Q: The target is a DNA primase/polymerase bifunctional N-terminal domain-containing protein from Streptomyces, possibly just one domain of it: MDHHRHCPAGRVRRGVPDNLLEPTGRLSNVLAAWARGGPAEVPAGIGFDVLRMPAGLARPALARMRAYGTRTGPVVFGPSGAEFLVRVHSAGGWREPDAALLPRGELVLLPPPEAGPDRPVGERAWLVRPVHHCAGMASGWGVAWGGELSEPYREAHAARAETAADPAS

The starting design is a 75-residue minibinder: MFTEERLKRFKRRFDSPESQLALAVARARVNGEPLTEEQQAEVEYSKEFNPGREAMLQELAEAIRSGTLEAALAQ

Predicted structure:
Amino acid sequence: MDHHRHCPAGRVRRGVPDNLLEPTGRLSNVLAAWARGGPAEVPAGIGFDVLRMPAGLARPALARMRAYGTRTGPVVFGPSGAEFLVRVHSAGGWREPDAALLPRGELVLLPPPEAGPDRPVGERAWLVRPVHHCAGMASGWGVAWGGELSEPYREAHAARAETAADPAS
Amino acid sequence: MFTEERLKRFKRRFDSPESQLALAVARARVNGEPLTEEQQAEVEYSKEFNPGREAMLQELAEAIRSGTLEAALAQ
Repeated sequence: MDHHRHCPAGRVRRGVPDNLLEPTGRLSNVLAAWARGGPAEVPAGIGFDVLRMPAGLARPALARMRAYGTRTGPVVFGPSGAEFLVRVHSAGGWREPDAALLPRGELVLLPPPEAGPDRPVGERAWLVRPVHHCAGMASGWGVAWGGELSEPYREAHAARAETAADPAS
Repeated sequence: MFTEERLKRFKRRFDSPESQLALAVARARVNGEPLTEEQQAEVEYSKEFNPGREAMLQELAEAIRSGTLEAALAQ
């Protein structure tokens, strides 16, 4: 699918996050996999880190991030749960329960940027779509900072546990 | 207005790269300075995809103008 919209310098739009994929050396392979209608294999820890959490905590954590004014980043929903793309080296102190920073080099499957919950690809969909910066960015721009995700996740996790412990209320 | 909850969170994470980028954007706006390419991208992202963060960036600039941020950080 071709995007025909003009993309002026200094603008952002939903689209291929080439700045996150280029450092992996896999951008061409990713585009080819997407053109073939499948998800693409991308190693974690090179262009972005990946925090994986239970699927049911993703939306509550996102809601808290948004309420706090935290930068949100791309989030993939899939068979292994929810995977938050975060800035490389920003989640080294992650200690939250039931969630984990994926090791460097572990392959994740990313669906095409247009694959939303209504049209998943390879059983994967973006809860938060990746963005493209029209002038290009060399850094890990367009993702969350992993350290900023700990508090909203912890609060969402605690709220889920409190509801489970007192279901009559 | 910069809510007490957002201020507490900002102070707790003051040295984080996220907070420093937000502060740099807010200061540039208050001083009438042009934004760097990264700062411009952050503003565009927030306007298009993250209204909570856009609101926080605006509130931070207002807190700088009013001296409220400086007073809060002194505590």

Where does it sit?

A: The binder's first helix lies against the target's A67, Y68, E148 and E151, and its second starts beside target W145. Its third runs across the target's R11 to R14, V131 and W141, and its fourth meets the target loop from G69 to T72. Every structure and binding outcome here is a computed prediction, with no measurement behind it.

Q: What does K8->Q + F49->Y do to the binder?

A: It is predicted to boost binding, and the pair becomes the baseline. Position 8, in helix 1, has no lasting target contact before or after. In helix 3, F49 rests on the target's V12, R13, R14 and V131. Y49 keeps the latter two, reaches V128 and R129, and hydrogen bonds to the backbone of R129 and P130. A ring with an added hydroxyl plausibly explains the gain, though neither mutation is tested alone.

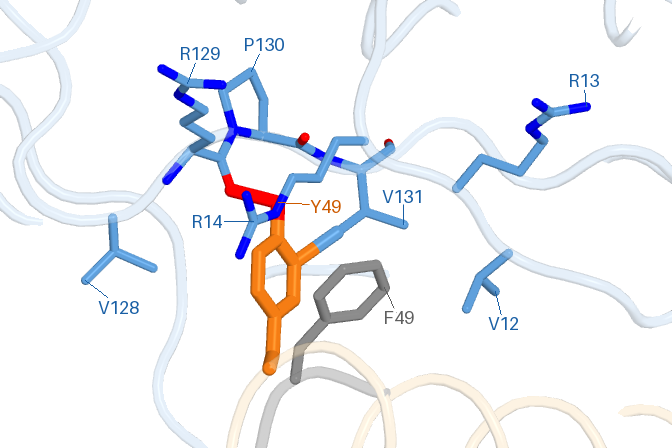
F49->Y beside target R14 and V128 to V131, with the old side chain gray, the new one orange and target residues blue. Here and below, any dashes link polar atoms that lie close in one sampled model; the text goes by what most predictions agree on, which may be fewer bonds.

Q: How does R12->I + E48->R compare with that baseline?

A: It is a far poorer predicted binder, with no reliable placement on the target. The baseline's R12, in helix 1, forms a salt bridge with target E151, which isoleucine cannot do. E48, in helix 3, only grazes target R14, but arginine there could bring like charges together. Either might be responsible.

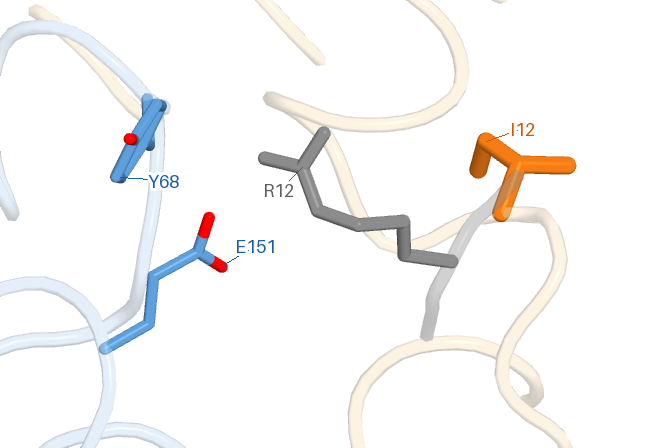
R12->I, overlaid on the baseline pose, with target Y68 and E151.

Q: And R9->M + Y49->I?

A: Predicted affinity decreases sharply. In helix 1, M9 still leans on target Y68 but gives up arginine's salt bridges to target E148 and E151. I49 touches only target V131, losing tyrosine's reach and backbone hydrogen bonds. Both swaps trade polar bonding for plain hydrophobic contact, probably a poor exchange here.

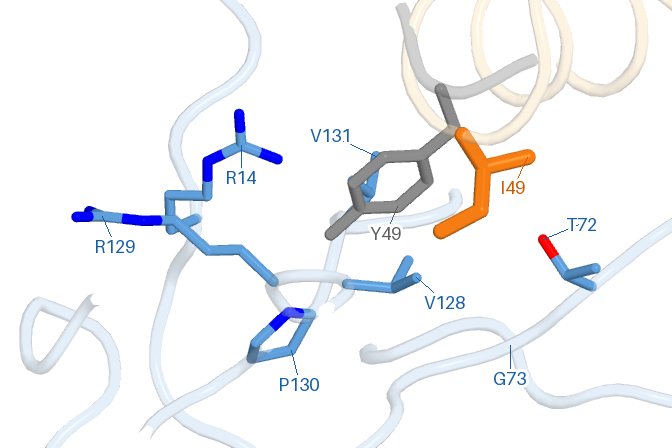
Y49->I with target R14 and V128 to V131.

Q: What about E38->D + Q40->F, both in helix 3?

A: That is computed to be unfavorable. The shorter D38 contacts target W141 instead of M137. Q40 only brushes target G10, whereas F40 lies against target R11. These contacts do not clearly explain the decline.

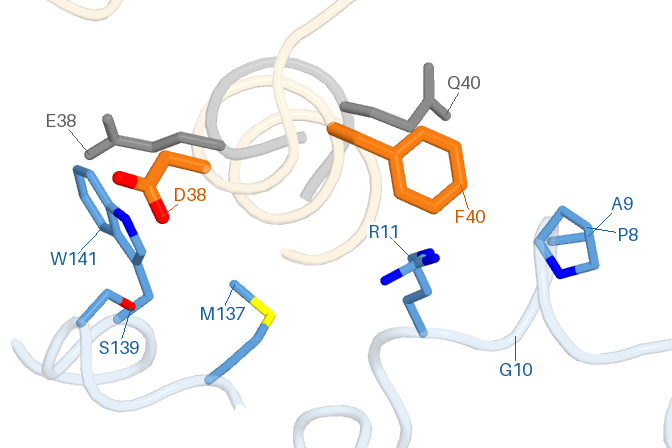
E38->D + Q40->F with target G10, R11, M137 and W141.

Q: What happens with N50->R + R53->E?

A: The variant is predicted to bind much worse, and its position becomes uncertain. The baseline's N50, in the loop before helix 4, hydrogen bonds to the backbone of target T70. R53, in helix 4, bonds to the backbone of target G69 and lies against G69 and R71. Glutamate might seem a match for target R71, but it cannot donate that hydrogen bond, and R50 adds positive charge nearby.

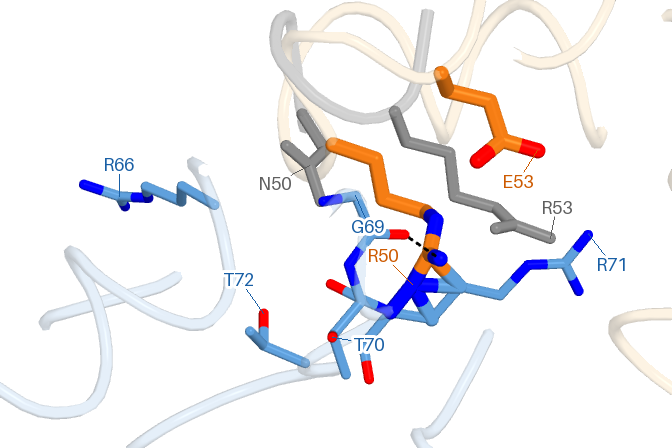
N50->R + R53->E at the target's G69 to T72 loop.

Q: How does E5->W + E42->W fare?

A: It is predicted to diminish binding greatly, leaving no dependable pose. In the baseline, E5 of helix 1 rests on target Y68, and E42 of helix 3 forms a salt bridge with target R71. Tryptophan removes that charge pairing and may be too bulky at either position.

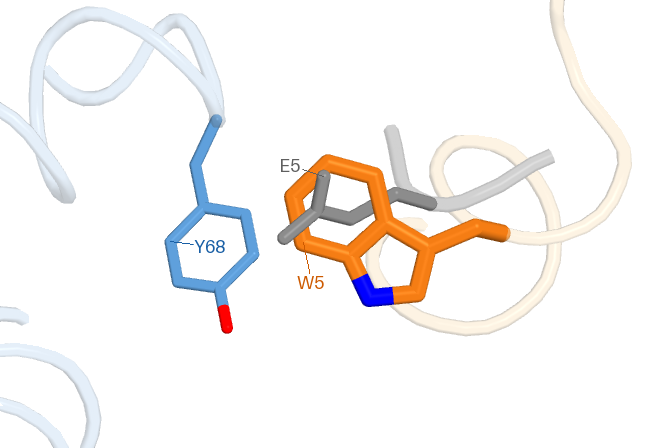
E5->W, overlaid on the baseline pose, with target Y68.

Q: What does the round with A41->E + Y45->L show?

A: Predicted affinity decreases steeply, and the binder shifts. In helix 3, the small A41 nestles against target H133 and W141, while E41 contacts target R11 instead. L45 keeps tyrosine's packing on target R71, W141 and G142, but loses V131 and the hydrogen bonds to the T72 and G142 backbone. This patch may need a small residue beside a large aromatic one.

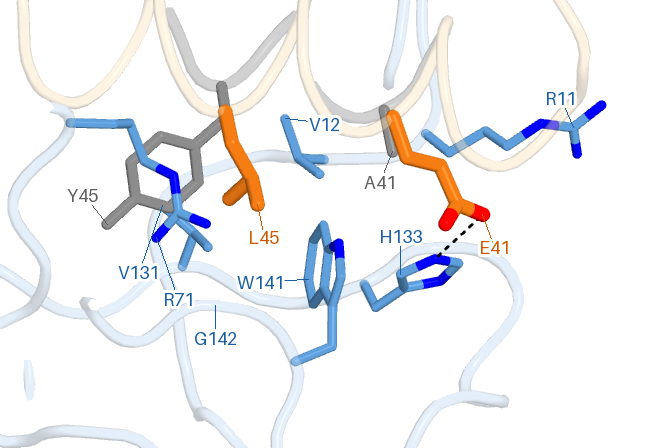
A41->E + Y45->L with target R11, R71, V131, H133 and W141.

Q: And N50->M + R53->W?

A: This is a much poorer predicted binder. M50 lies along the target's G69 to R71 without asparagine's hydrogen bond, and W53 makes no sustained target contact. The loop's backbone seems to want well-placed polar partners more than hydrophobic cover.

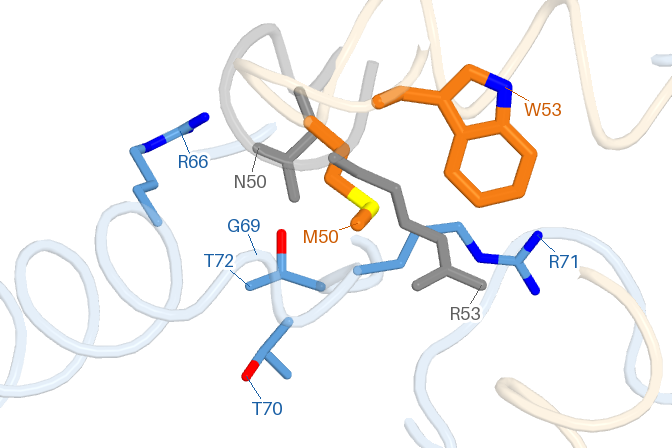
N50->M + R53->W with target G69, T70 and R71.

Q: What comes of E18->A + N50->Q?

A: Predicted affinity is essentially unchanged, so the baseline stays. E18, in helix 2, packs against target T70, W145 and E148 and bonds to the backbone of target R71, but its charge sits near that of E148. Alanine gives up most of this contact along with the likely repulsion. The longer Q50 hydrogen bonds to target T72 instead of T70. Gains and losses may cancel.

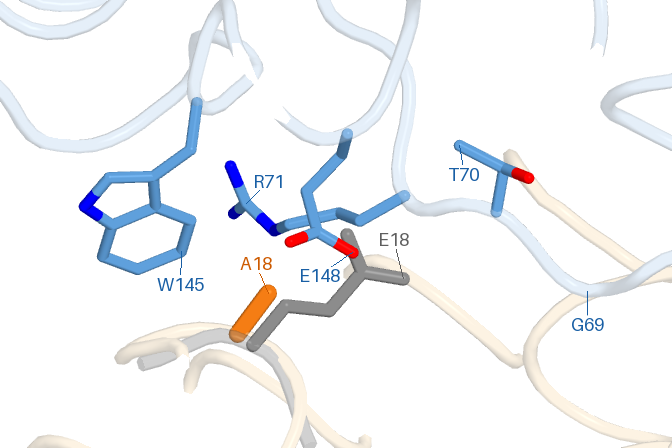
E18->A with target T70, R71, W145 and E148.

Q: What about E38->K + E42->R?

A: It is computed to be strongly unfavorable, and no trustworthy complex emerges. The baseline's E38 rests on target M137, and its E42 pairs with target R71. Reversing both charges probably turns attraction to that arginine into repulsion.

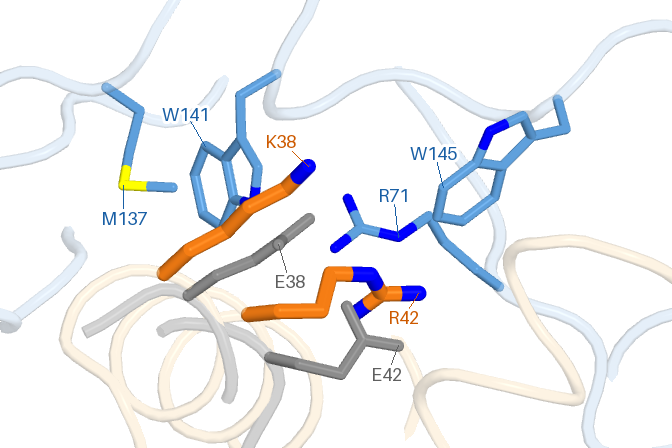
E38->K + E42->R, overlaid on the baseline pose, with target R71, M137 and W141.

Q: How does R6->K + Y45->L do?

A: It is predicted to bind worse. R6, in helix 1, bonds to the backbone of target A67 and rests on target Y68. Lysine keeps the charge but holds neither contact. L45 again lacks tyrosine's backbone hydrogen bonds and its contact with target V131. The drop is smaller than with A41->E + Y45->L, suggesting that E41 costs more than K6.

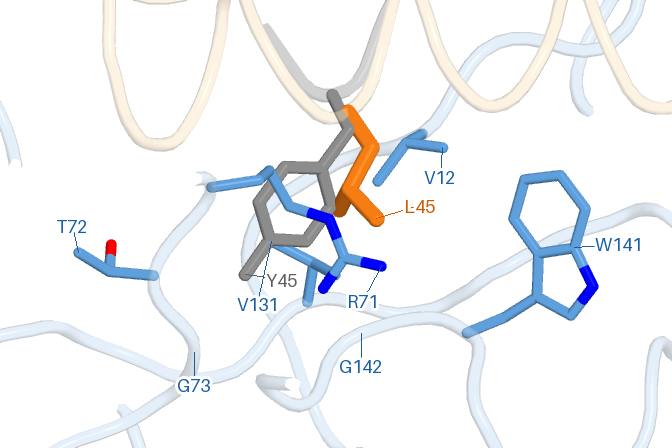
Y45->L with target R71, T72, V131, W141 and G142.

Q: And E42->W + E44->M?

A: Predicted affinity decreases heavily, and the pose is unresolved. Both helix 3 glutamates form salt bridges in the baseline, E42 with target R71 and E44 with target R11, and neutral side chains can keep neither. Every variant replacing E42 has lost a clear pose, which points to that residue, although each carries another mutation.

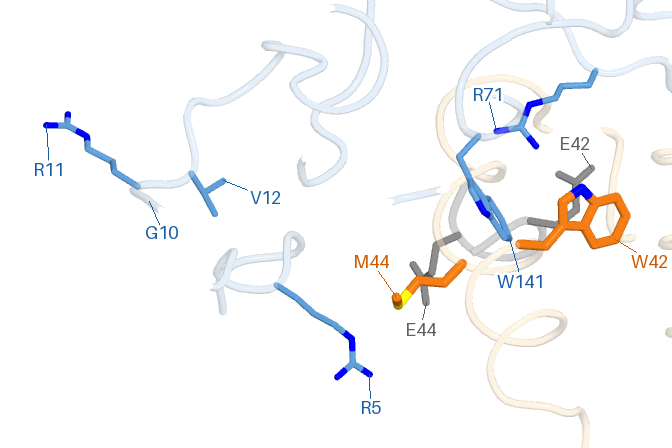
E42->W + E44->M with target R11, V12 and R71.

Q: What does P17->A + R53->F do?

A: It is predicted to diminish binding severely, with no convincing placement. The baseline's P17 sits against target W145 at the start of helix 2, so alanine may weaken both that packing and the local shape. Phenylalanine cannot supply R53's hydrogen bond to the backbone of target G69.

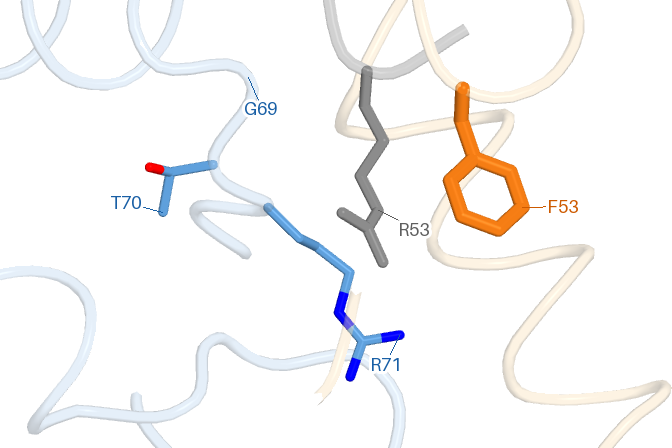
R53->F with target G69, T70 and R71.

Q: How about E18->D + N50->Q?

A: This is a better predicted binder, and it becomes the baseline. D18 packs against target R71 and W145 and bonds to the backbone of W145 rather than R71, though it remains near the like charge of target E148. Q50 again bonds to target T72. In helix 1, R9 gains a salt bridge to target E155 and R13 gains bonds to target Y68 and T70, while E5 and R6 leave target Y68. Since A18 with the same Q50 brings no gain, aspartate is favored over alanine in this setting. Whether it needs Q50 is untested.

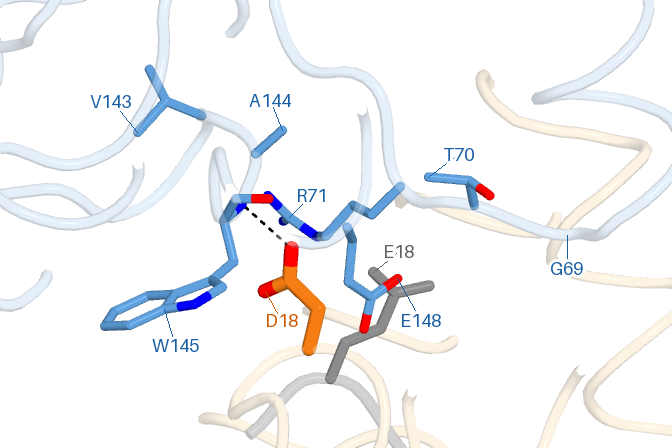
E18->D with target R71, W145 and E148.

Q: And R13->L + S16->A?

A: Against the new baseline, it is predicted to bind far worse. L13 still touches target E148 but loses arginine's hydrogen bonds to target T70 and the Y68 backbone. In the loop after helix 1, A16 rests on target W145 and lacks serine's bond to target E148. Losing these polar links is the likely cause.

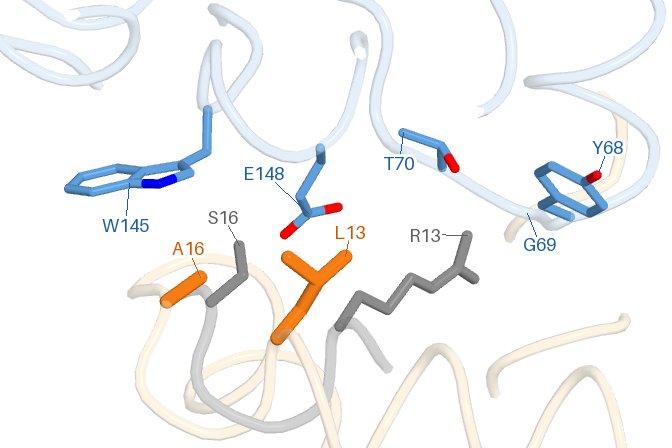
R13->L + S16->A with target Y68, T70, W145 and E148.

Q: Which design comes out best overall?

A: The one carrying K8->Q + E18->D + F49->Y + N50->Q. It is a far better predicted binder than the start, with a confidently modelled interface: MFTEERLQRFKRRFDSPDSQLALAVARARVNGEPLTEEQQAEVEYSKEYQPGREAMLQELAEAIRSGTLEAALAQ

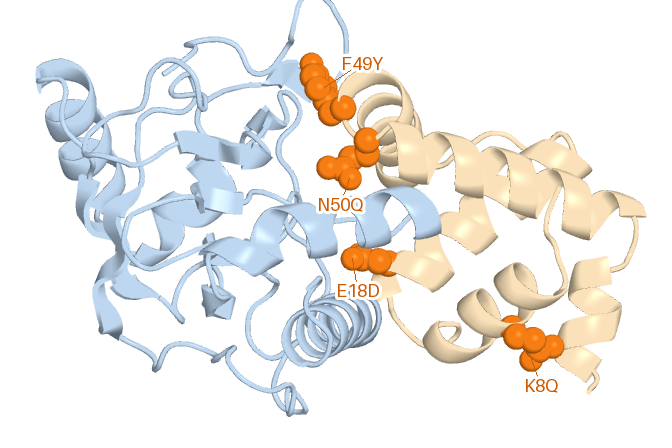
The final complex, with the target pale blue, the binder pale orange and side chains that differ from the start as orange spheres.

Q: What does this target want from a binder?

A: The predictions favor charges matched to each patch, though the paired mutations leave individual roles inferred. Binder arginines at 9 and 12 meet target E151, with R9 also reaching E155, while acidic E42 meets target R71. They also favor hydrogen-bonding side chains along the target's A67 to T72 stretch, namely binder R6, R13, Q50 and R53, plus S16 against target E148.

For packing, they favor binder P17 and a short acidic D18 by target W145, a small A41 by target W141, and tyrosines at 45 and 49. In the final model, Y45 lies on the target's R71, V131 and W141, and Y49 on its V12 to R14. Their earlier backbone bonds are absent there, so the rings may matter as much as the hydroxyls.

The predictions argue against reversing charges at 42 or 53, replacing the interface arginines with hydrophobic residues, putting glutamate at 41, and trading either tyrosine for an aliphatic side chain.